Scientist: The target is an NYN domain-containing protein from Mucorales, possibly just one domain of it: MKADDRAQNIGNYQTRFERFVKGLKMDGFEVFGYARKSPHKLSSEALKKNLQNMITCLRHRSLVEAVYVSPNSLAKSPIVSRDMSNTDEELVQMELDNCAGSTQTLLAYLSSTEKKVCLIIVDYAALSTKSADVLALVNFDYRKGFPHRSI

The starting design is an 82-residue minibinder: MSVEEELLDAYEKGDAKRFIEILKREIRKYSGKDENAVLAYPLDGKITVYFILLKKPSGKYRPIPIVVLNPEQPEELELLVR

Here is the predicted structure of the unmutated complex.
């Protein structure tokens, strides 16, 4: 049973993942995507097209309705420092479909919401390659009263 | 059955409620010992779930599961656990 079931389950990977995401939503989770684009020299038109393709691809792979986007940041840059300038204004001006905002908008939502939230990311590089950045995300969201761990 | 095997079984069956209950059980093992812990559980080599544990001033925990998809071709990423 297990060997045959595992081979069958591997062949149905996308269906299993979609069922799991639907199960999270039924359990009361809001499910969002997060995508990051490395620094580039694209024109505004080319950037919009590229970002829209990234959002659409993640939505199709993961059944999220909205995606937070960091349009020009390094994987090594601290998550809490991404998109600090006019990035949300820039994203609004691009008129992107299904874009929920920048990294800063995501962090603000995570710190204020009482709802259960799950994030879906294509790979670790979209989030961070440094453990200190993951810990800083935790402390950014709930800053008062929580001790800080050094990495 | 290991935690990874329990999580994989829940995932394969689409039992998200049980999946989250298993994660909450594991969080309680770190309660009171490490107020800012990151736990990571690789599943089936194609999905990695890691779990940010936040302890509110009230003493209650707010877990935020983060699901990482491992696309067929991207370079593999090192899991970060602290």
């Amino acid at each position: 049973m297990k060997a045959d079931d595992r081979a069958q389950n591997i062949g149905n990977y996308q269906t299993r993942f979609e069922r799991f995401v639907k199960g999270l939503k039924m359990d009361g989770f809001e499910v969002f995507g997060y995508a990051r684009k490395s620094p580039h020299k694209l024109s505004s038109e080319a950037l919009k097209k590229n970002l829209q393709n990234m959002i659409t691809c993640l939505r199709h792979r993961s059944l999220v309705e909205a995606v937070y986007v960091s349009p020009n940041s390094l994987a090594k840059s601290p998550i809490v420092s991404r998109d600090m300038s006019n990035t949300d204004e820039e994203l609004v001006q691009m008129e992107l479909d299904n874009c929920a905002g920048s990294t800063q908008t995501l962090l603000a939502y995570l710190s204020s919401t009482e709802k259960k939230v799950c994030l879906i990311i294509v790979d670790y590089a979209a989030l961070s390659t440094k453990s200190a950045d993951v810990l800083a995300l935790v402390n950014f969201d709930y800053r008062k009263g929580f001790p800080h761990r050094s990495i | 059955m290991s935690v990874e095997e329990e999580l994989l079984d829940a995932y394969e069956k689409g039992d998200a409620k049980r999946f989250i209950e298993i994660l909450k059980r594991e969080i309680r093992k770190y309660s009171g010992k490490d107020e800012n812990a990151v736990l990571a559980y690789p599943l089936d080599g194609k999905i990695t779930v890691y779990f940010i544990l936040l302890k509110k001033p009230s003493g209650k925990y707010r877990p935020i599961p983060i699901v990482v998809l491992n696309p067929e071709q991207p370079e593999e990423l090192e899991l970060l656990v602290r």

Where do they meet?

Colleague: The binder's third strand pairs with a target strand at Leu119 and Ile121. Its helices lie against a target helix bearing Arg16, Phe17, Phe20 and Leu24, while its other strands reach the target's Val134 to Val138. All structures and binding changes here are computed, with no measurement to confirm them. Each candidate is an edited copy of the template, meaning the best binder so far.

Scientist: Are Tyr11→Glu and Leu79→Met likely to make the binder stickier?

Colleague: No, likely far less sticky. Tyr11, in the binder's first helix, rests against target Phe17 and Phe20, while Leu79 has no regular partner on the target. The candidate has no reliable placement. Putting a charge against aromatic rings is the probable culprit, though the edits aren't separated.

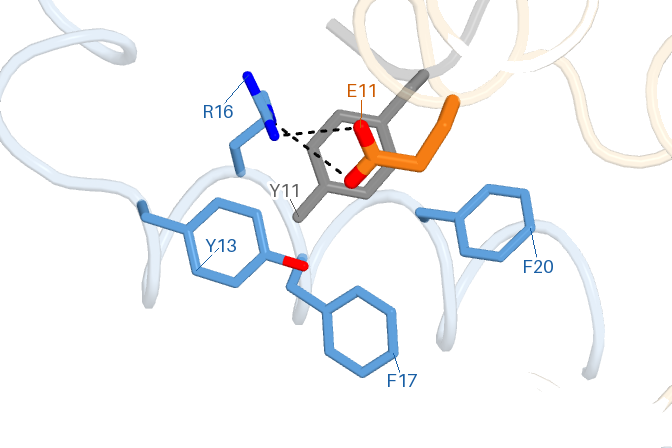
Tyr11→Glu near target Arg16, Phe17 and Phe20, with the old side chain gray, the new one orange and target residues blue. Here and below, any dashes link polar atoms that lie close in one sampled model; the discussion ignores those that don't recur across predictions.

Scientist: Evaluate Phe19→Leu with Arg82→Tyr: better binder, worse or equivalent?

Colleague: A worse binder, by prediction. Phe19, in the second helix, lies against target Phe20, and the terminal Arg82 makes no lasting contact. Leucine stays hydrophobic but may cover that ring less well. With the candidate's position uncertain, neither edit can be singled out.

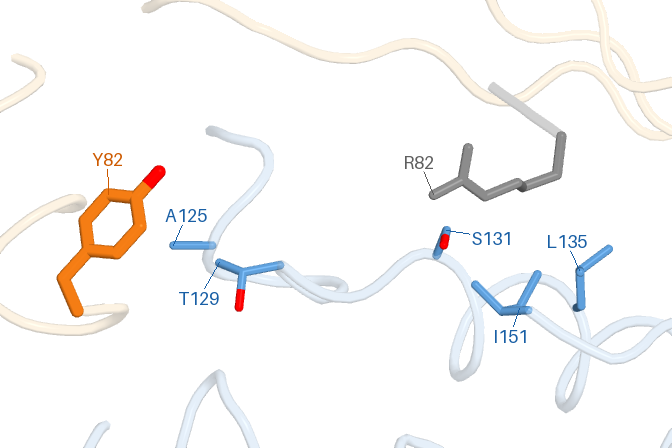
Arg82→Tyr, overlaid on the earlier design's pose, near target Thr129, Ser131 and Leu135.

Scientist: Is Tyr11→Glu with Leu69→Ile neutral for binding?

Colleague: No, it's predicted to be very detrimental. Leu69, on the third strand, touches target Phe17 and Ile120 and hydrogen-bonds to the Ile121 backbone. Again no dependable pose emerges. Both candidates with Glu11 fare badly, which strengthens the suspicion that the target's phenylalanines need a nonpolar partner there.

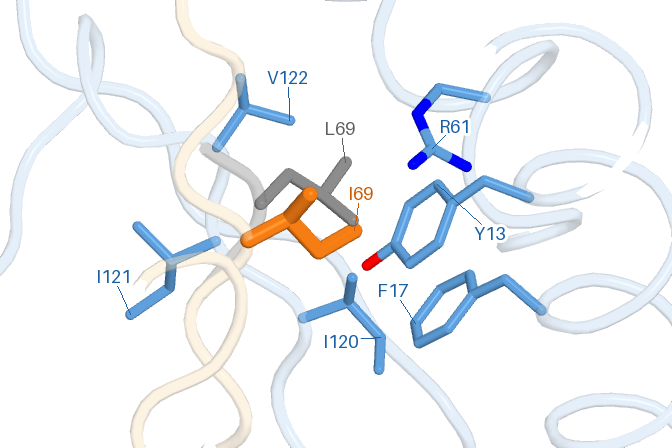
Leu69→Ile near target Phe17, Ile120 and Ile121.

Scientist: True or false: Tyr30→Arg with Leu54→Glu changes binding very little.

Colleague: False; predicted binding deteriorates sharply. Tyr30, in the second helix, has no stable target contact, while Leu54, on the second strand, leans on target Tyr142. Either charge could be disruptive, at the interface or within the binder, but the complex is too uncertain to tell.

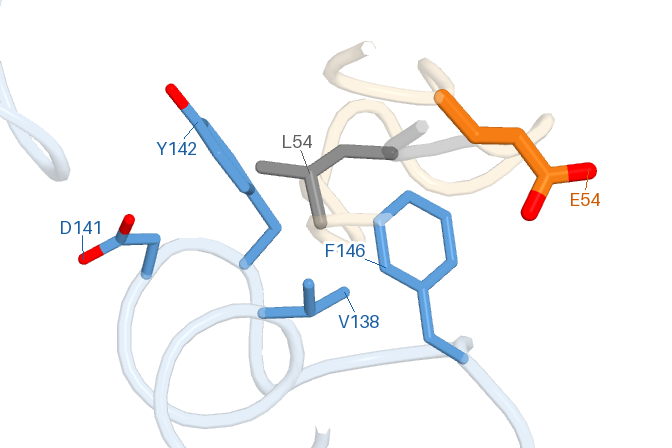
Leu54→Glu, overlaid on the earlier design's pose, near target Val138, Asp141 and Tyr142.

Scientist: Assess whether Val38→Ile damages binding.

Colleague: It does; binding is expected to suffer. This first-strand position touches target Val134 and Leu135 with either side chain. The binder shifts, and its Glu76 now meets target Ile10. Perhaps the extra carbon crowds a spot that valine already fills.

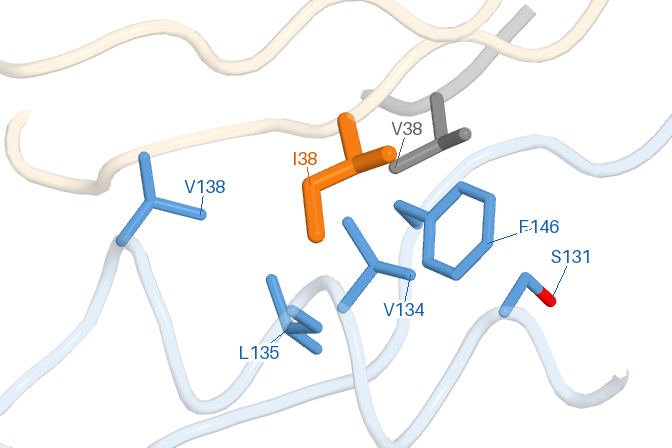
Val38→Ile near target Val134, Leu135 and Val138.

Scientist: Do Arg62→His and Leu69→Pro strengthen the binder's hold?

Colleague: Yes, predicted binding strengthens, and this becomes the template. Both lie on the third strand. Arg62 hydrogen-bonds to the target backbone at Leu110, Thr113 and Lys115, whereas His62 rests against Lys116. Pro69 keeps leucine's contacts with target Phe17 and Ile120 but, having no amide hydrogen, loses the backbone bond to Ile121. The binder repositions, and its Lys56 bonds to the target's Thr113 backbone. The new seating may outweigh the lost bonds, but the credit belongs to the pair.

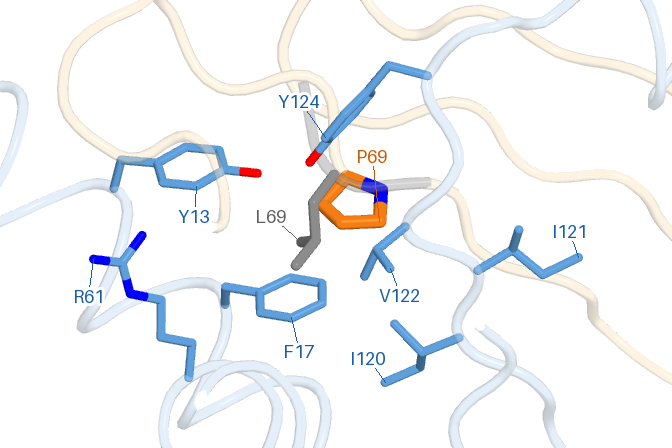
Leu69→Pro near target Phe17, Ile120 and Ile121.

Scientist: Is Pro69→Ile likely to make it stickier?

Colleague: No, likely less sticky. Isoleucine retains target Phe17 and Ile120, adds Val122 and forms backbone bonds with Ile121 and Asp123. Binder Pro71 also reaches Asp123. But as the binder moves, its Lys46 loses a backbone bond to target Tyr13, and its Leu54 leaves target Val138. Proline's rigid ring may set a better overall fit than longer strand pairing does.

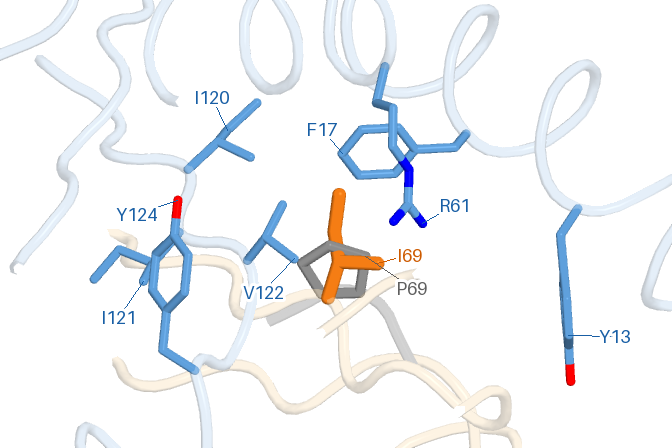
Pro69→Ile near target Phe17, Ile120, Ile121 and Val122.

Scientist: How does Glu26→Trp rate: better, worse or equivalent?

Colleague: Much worse, as modelled. Neither residue at this second-helix position steadily touches the target. Yet the pose changes, with binder Leu54 trading target Val138 for Tyr142. A bulky ring might disturb the binder's own packing, but the contacts don't explain so large a loss.

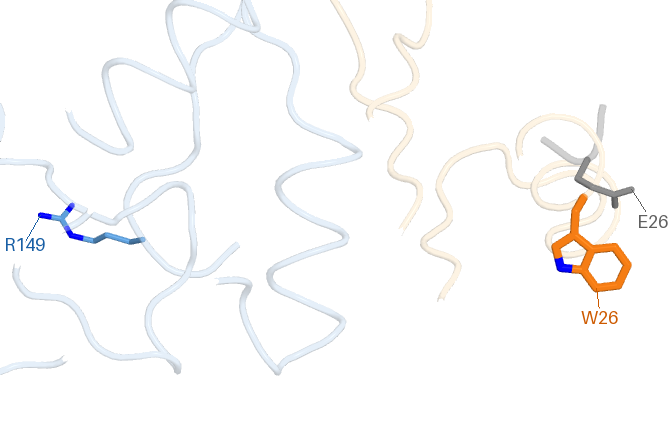
Glu26→Trp near target Arg149.

Scientist: Is Leu79→Glu a neutral change?

Colleague: No, it's predicted to be beneficial, and it joins His62 and Pro69 in the template. Position 79, in the third helix, has no consistent target contact before or after. Elsewhere, binder Glu12 gains a salt bridge with target Arg16. The benefit seems indirect, and how the edit produces it is unclear.

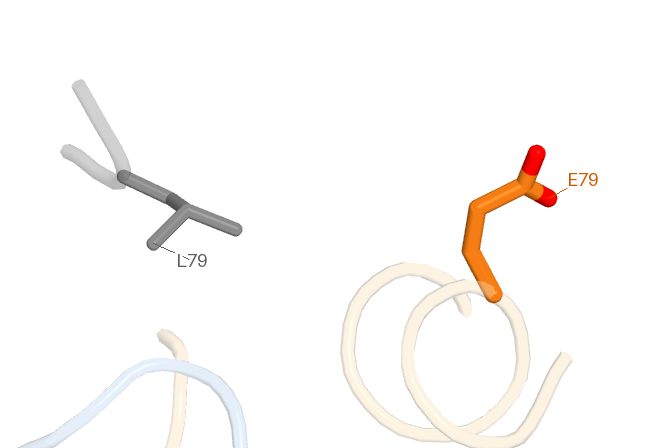
Leu79→Glu, with the old binder overlaid on the new pose and no target residue close enough to draw.

Scientist: True or false: Val38→Gln with Leu54→Gln leaves binding about the same.

Colleague: False; computed binding deteriorates. In this template, Val38 sits against target Leu135 and Val138, whereas Gln38 only grazes Arg143. Leu54 now has no steady partner, and Gln54 reaches target Leu110. The binder shifts, and its His62 loses a hydrogen bond to the target's Lys115 backbone. Giving up valine's hydrophobic fit is a plausible cause, though position 54 may contribute.

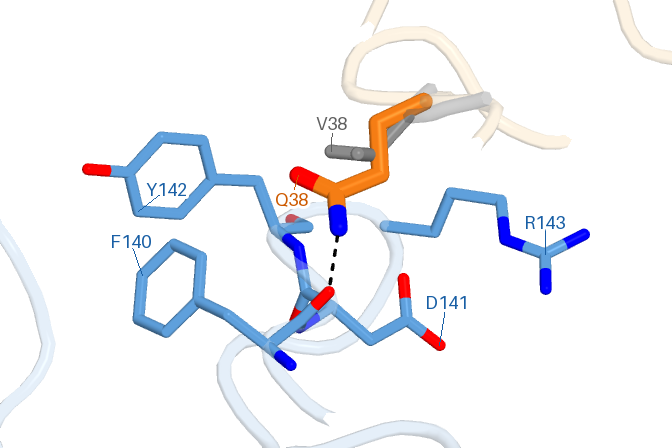
Val38→Gln, with the old binder overlaid on the new pose, near target Tyr142 and Arg143.

Scientist: Does the binder's Lys13→Tyr damage binding?

Colleague: It does; predicted binding suffers badly. Both side chains merely brush target Arg19 from the end of the first helix. Binder Lys56 gains contact with target Ser111, while binder Lys46 loses its backbone bond to the target's Tyr13. The ring finds no new partner, and those changes hardly account for the size of the drop.

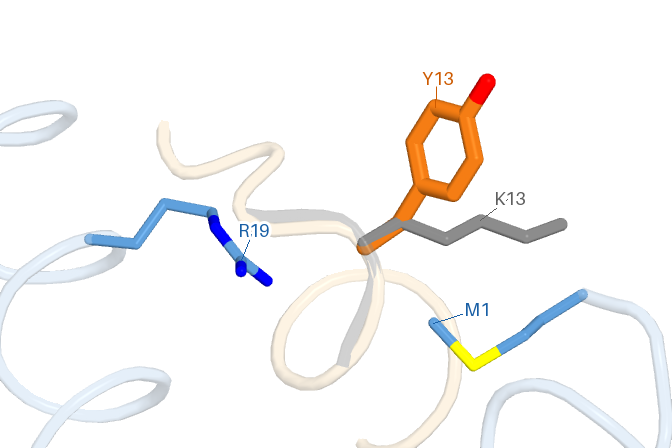
Binder Lys13→Tyr near target Met1 and Arg19.

Scientist: Do Val68→Asn and Gln73→Lys tighten the hold?

Colleague: No, it's expected to get far weaker. On the third strand, Asn68 presses on target Ile121, which valine only skims. In the following loop, Lys73 swaps a faint touch on target Arg6 for one on Ile10. The binder's Glu12 loses its salt bridge to Arg16, its Lys17 leaves target Asp27, and its Lys24 nears the like-charged target Lys116. Poorer electrostatics may be responsible, and asparagine also suits a strand less well than valine.

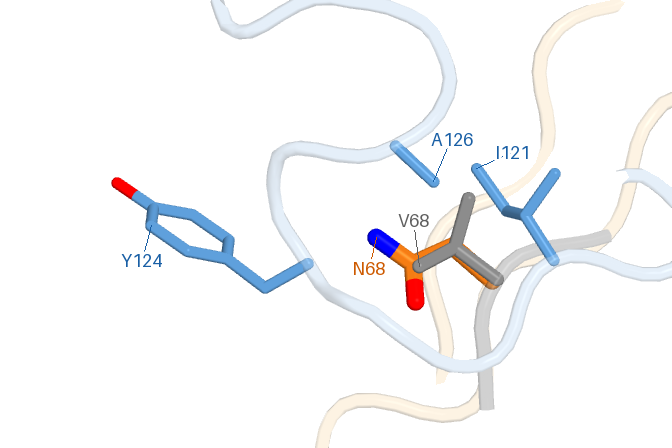
Val68→Asn near target Ile121 and Tyr124.

Scientist: Would Tyr50→His with Leu80→Met make it stickier?

Colleague: No, likely much less sticky. Second-strand Tyr50 lies on target Val134; histidine keeps that contact and adds Thr129. In the third helix, Met80 loses leucine's glancing contact with target Tyr124. A smaller, more polar ring may cover Val134 poorly, but either edit could be at fault.

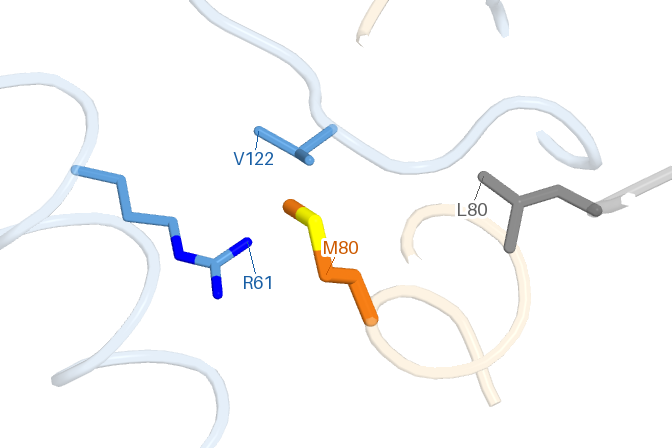
Leu80→Met, with the old binder overlaid on the new pose, near target Arg61 and Val122.

Scientist: Evaluate Ala16→Leu: better, worse or equivalent?

Colleague: A far worse binder in the prediction. Both residues meet target Phe20, Gly23 and Leu24 from the second helix. With leucine, however, binder Lys17 loses target Asp27 and binder Ile20 loses target Leu24. Glycine lets helices approach closely, so a larger side chain facing it probably wedges them apart.

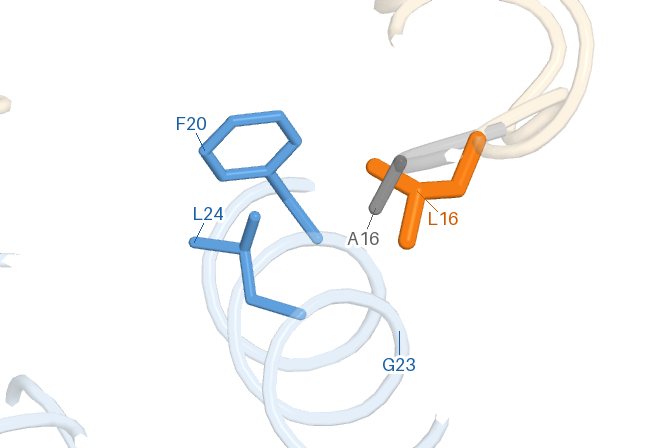
Ala16→Leu near target Phe20, Gly23 and Leu24.

Scientist: Is Pro57→Val with Leu80→Ala neutral?

Colleague: No, it's modelled as strongly detrimental. Pro57, in a loop, lightly touches target Ser111, as Leu80 does Tyr124, and neither replacement keeps a contact. The binder moves, separating its Glu12, Ala16 and Lys17 from target Arg19, Phe20 and Asp27, respectively. Losing proline's stiffness or leucine's bulk may alter the binder's shape.

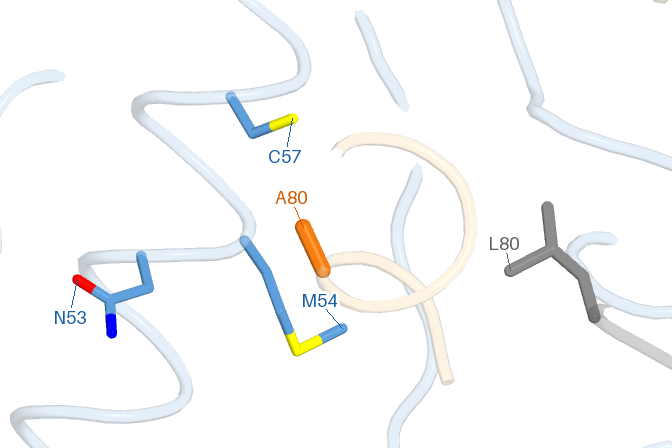
Leu80→Ala, with the old binder overlaid on the new pose, near target Asn53, Met54 and Cys57.

Scientist: True or false: Lys56→Ser with Val81→Ile has little effect on binding.

Colleague: False; predicted binding falls steeply. Lys56, ending the second strand, bonds to the target's Thr113 backbone, and the shorter serine makes no contact. Third-helix Ile81 meets target Val122 and Asp123, which valine doesn't. The pose moves, costing binder Val38 its contact with target Leu135 and binder His62 its bond to Lys115. The lost lysine anchor may matter, or the new contacts may draw the binder out of place.

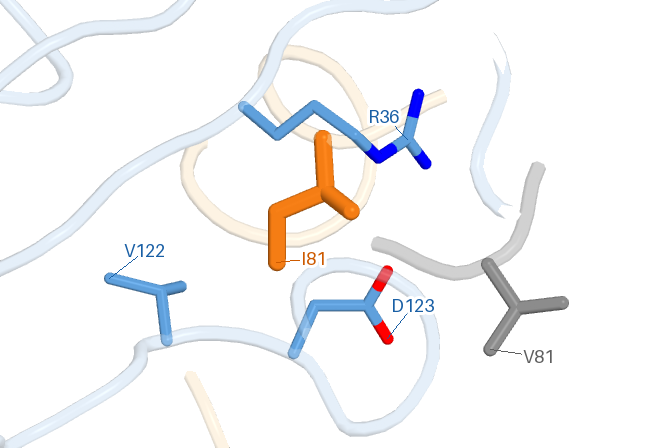
Val81→Ile, with the old binder overlaid on the new pose, near target Val122 and Asp123.

Scientist: Assess whether Leu54→Lys harms binding.

Colleague: It does; computed binding suffers greatly. Where leucine has no steady partner, lysine touches target Ser111 and bonds to the backbone of Leu137 and Val138. Meanwhile binder Lys17 loses target Asp27, and binder Ile64 loses target Leu110. The new bonds may not repay the cost of taking a charge out of water. Glutamate and glutamine here also appear in poorer candidates, albeit with other edits, suggesting a nonpolar preference.

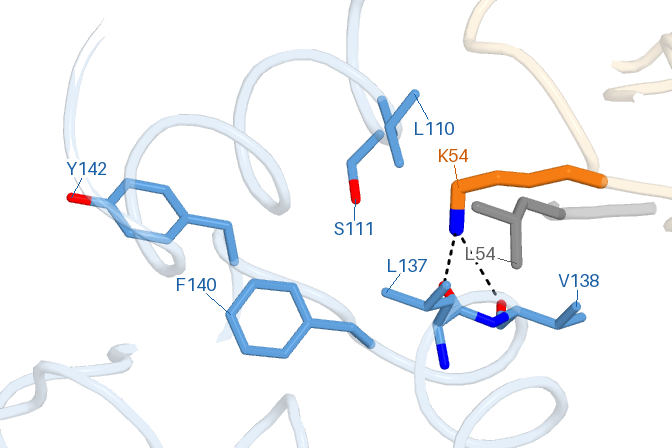
Leu54→Lys near target Ser111, Leu137 and Val138.

Scientist: Which design comes out best overall?

Colleague: The one carrying Arg62→His, Leu69→Pro and Leu79→Glu, predicted to bind far better than the start, with a confidently modelled interface: MSVEEELLDAYEKGDAKRFIEILKREIRKYSGKDENAVLAYPLDGKITVYFILLKKPSGKYHPIPIVVPNPEQPEELEELVR

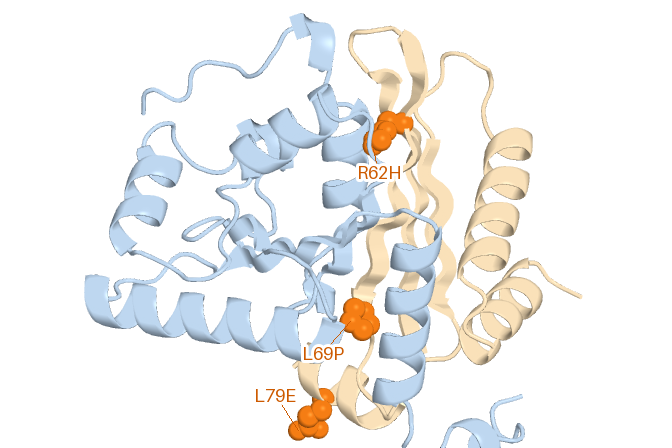
The final complex, with the target pale blue, the binder pale orange and side chains that differ from the start as orange spheres.

Scientist: So what does this target want from a binder?

Colleague: The predictions favor a close hydrophobic fit around paired strands. Binder Pro65 and Val67 make backbone bonds with the target's Leu119 to Ile121 stretch, and Pro69 does better than isoleucine just beyond. The target's Phe17 and Phe20 appear to want aromatics at binder positions 11 and 19, with a small alanine at 16 facing Gly23. Binder Val38, Tyr50 and Ile52 cover the target's Val134 to Val138 patch. Around the edge, binder Glu12 pairs with target Arg16, Lys17 meets Asp27, and Lys56 and His62 bond to the backbone at Thr113 and Lys115. Glutamate is favored at binder position 79, away from the interface.

They argue against extra bulk at binder positions 16 and 38, tryptophan at 26, tyrosine at 13, lysine at 54 and probably a charge at 11. They also favor preserving the overall fit, since added local contacts repeatedly come with losses elsewhere and weaker predicted binding.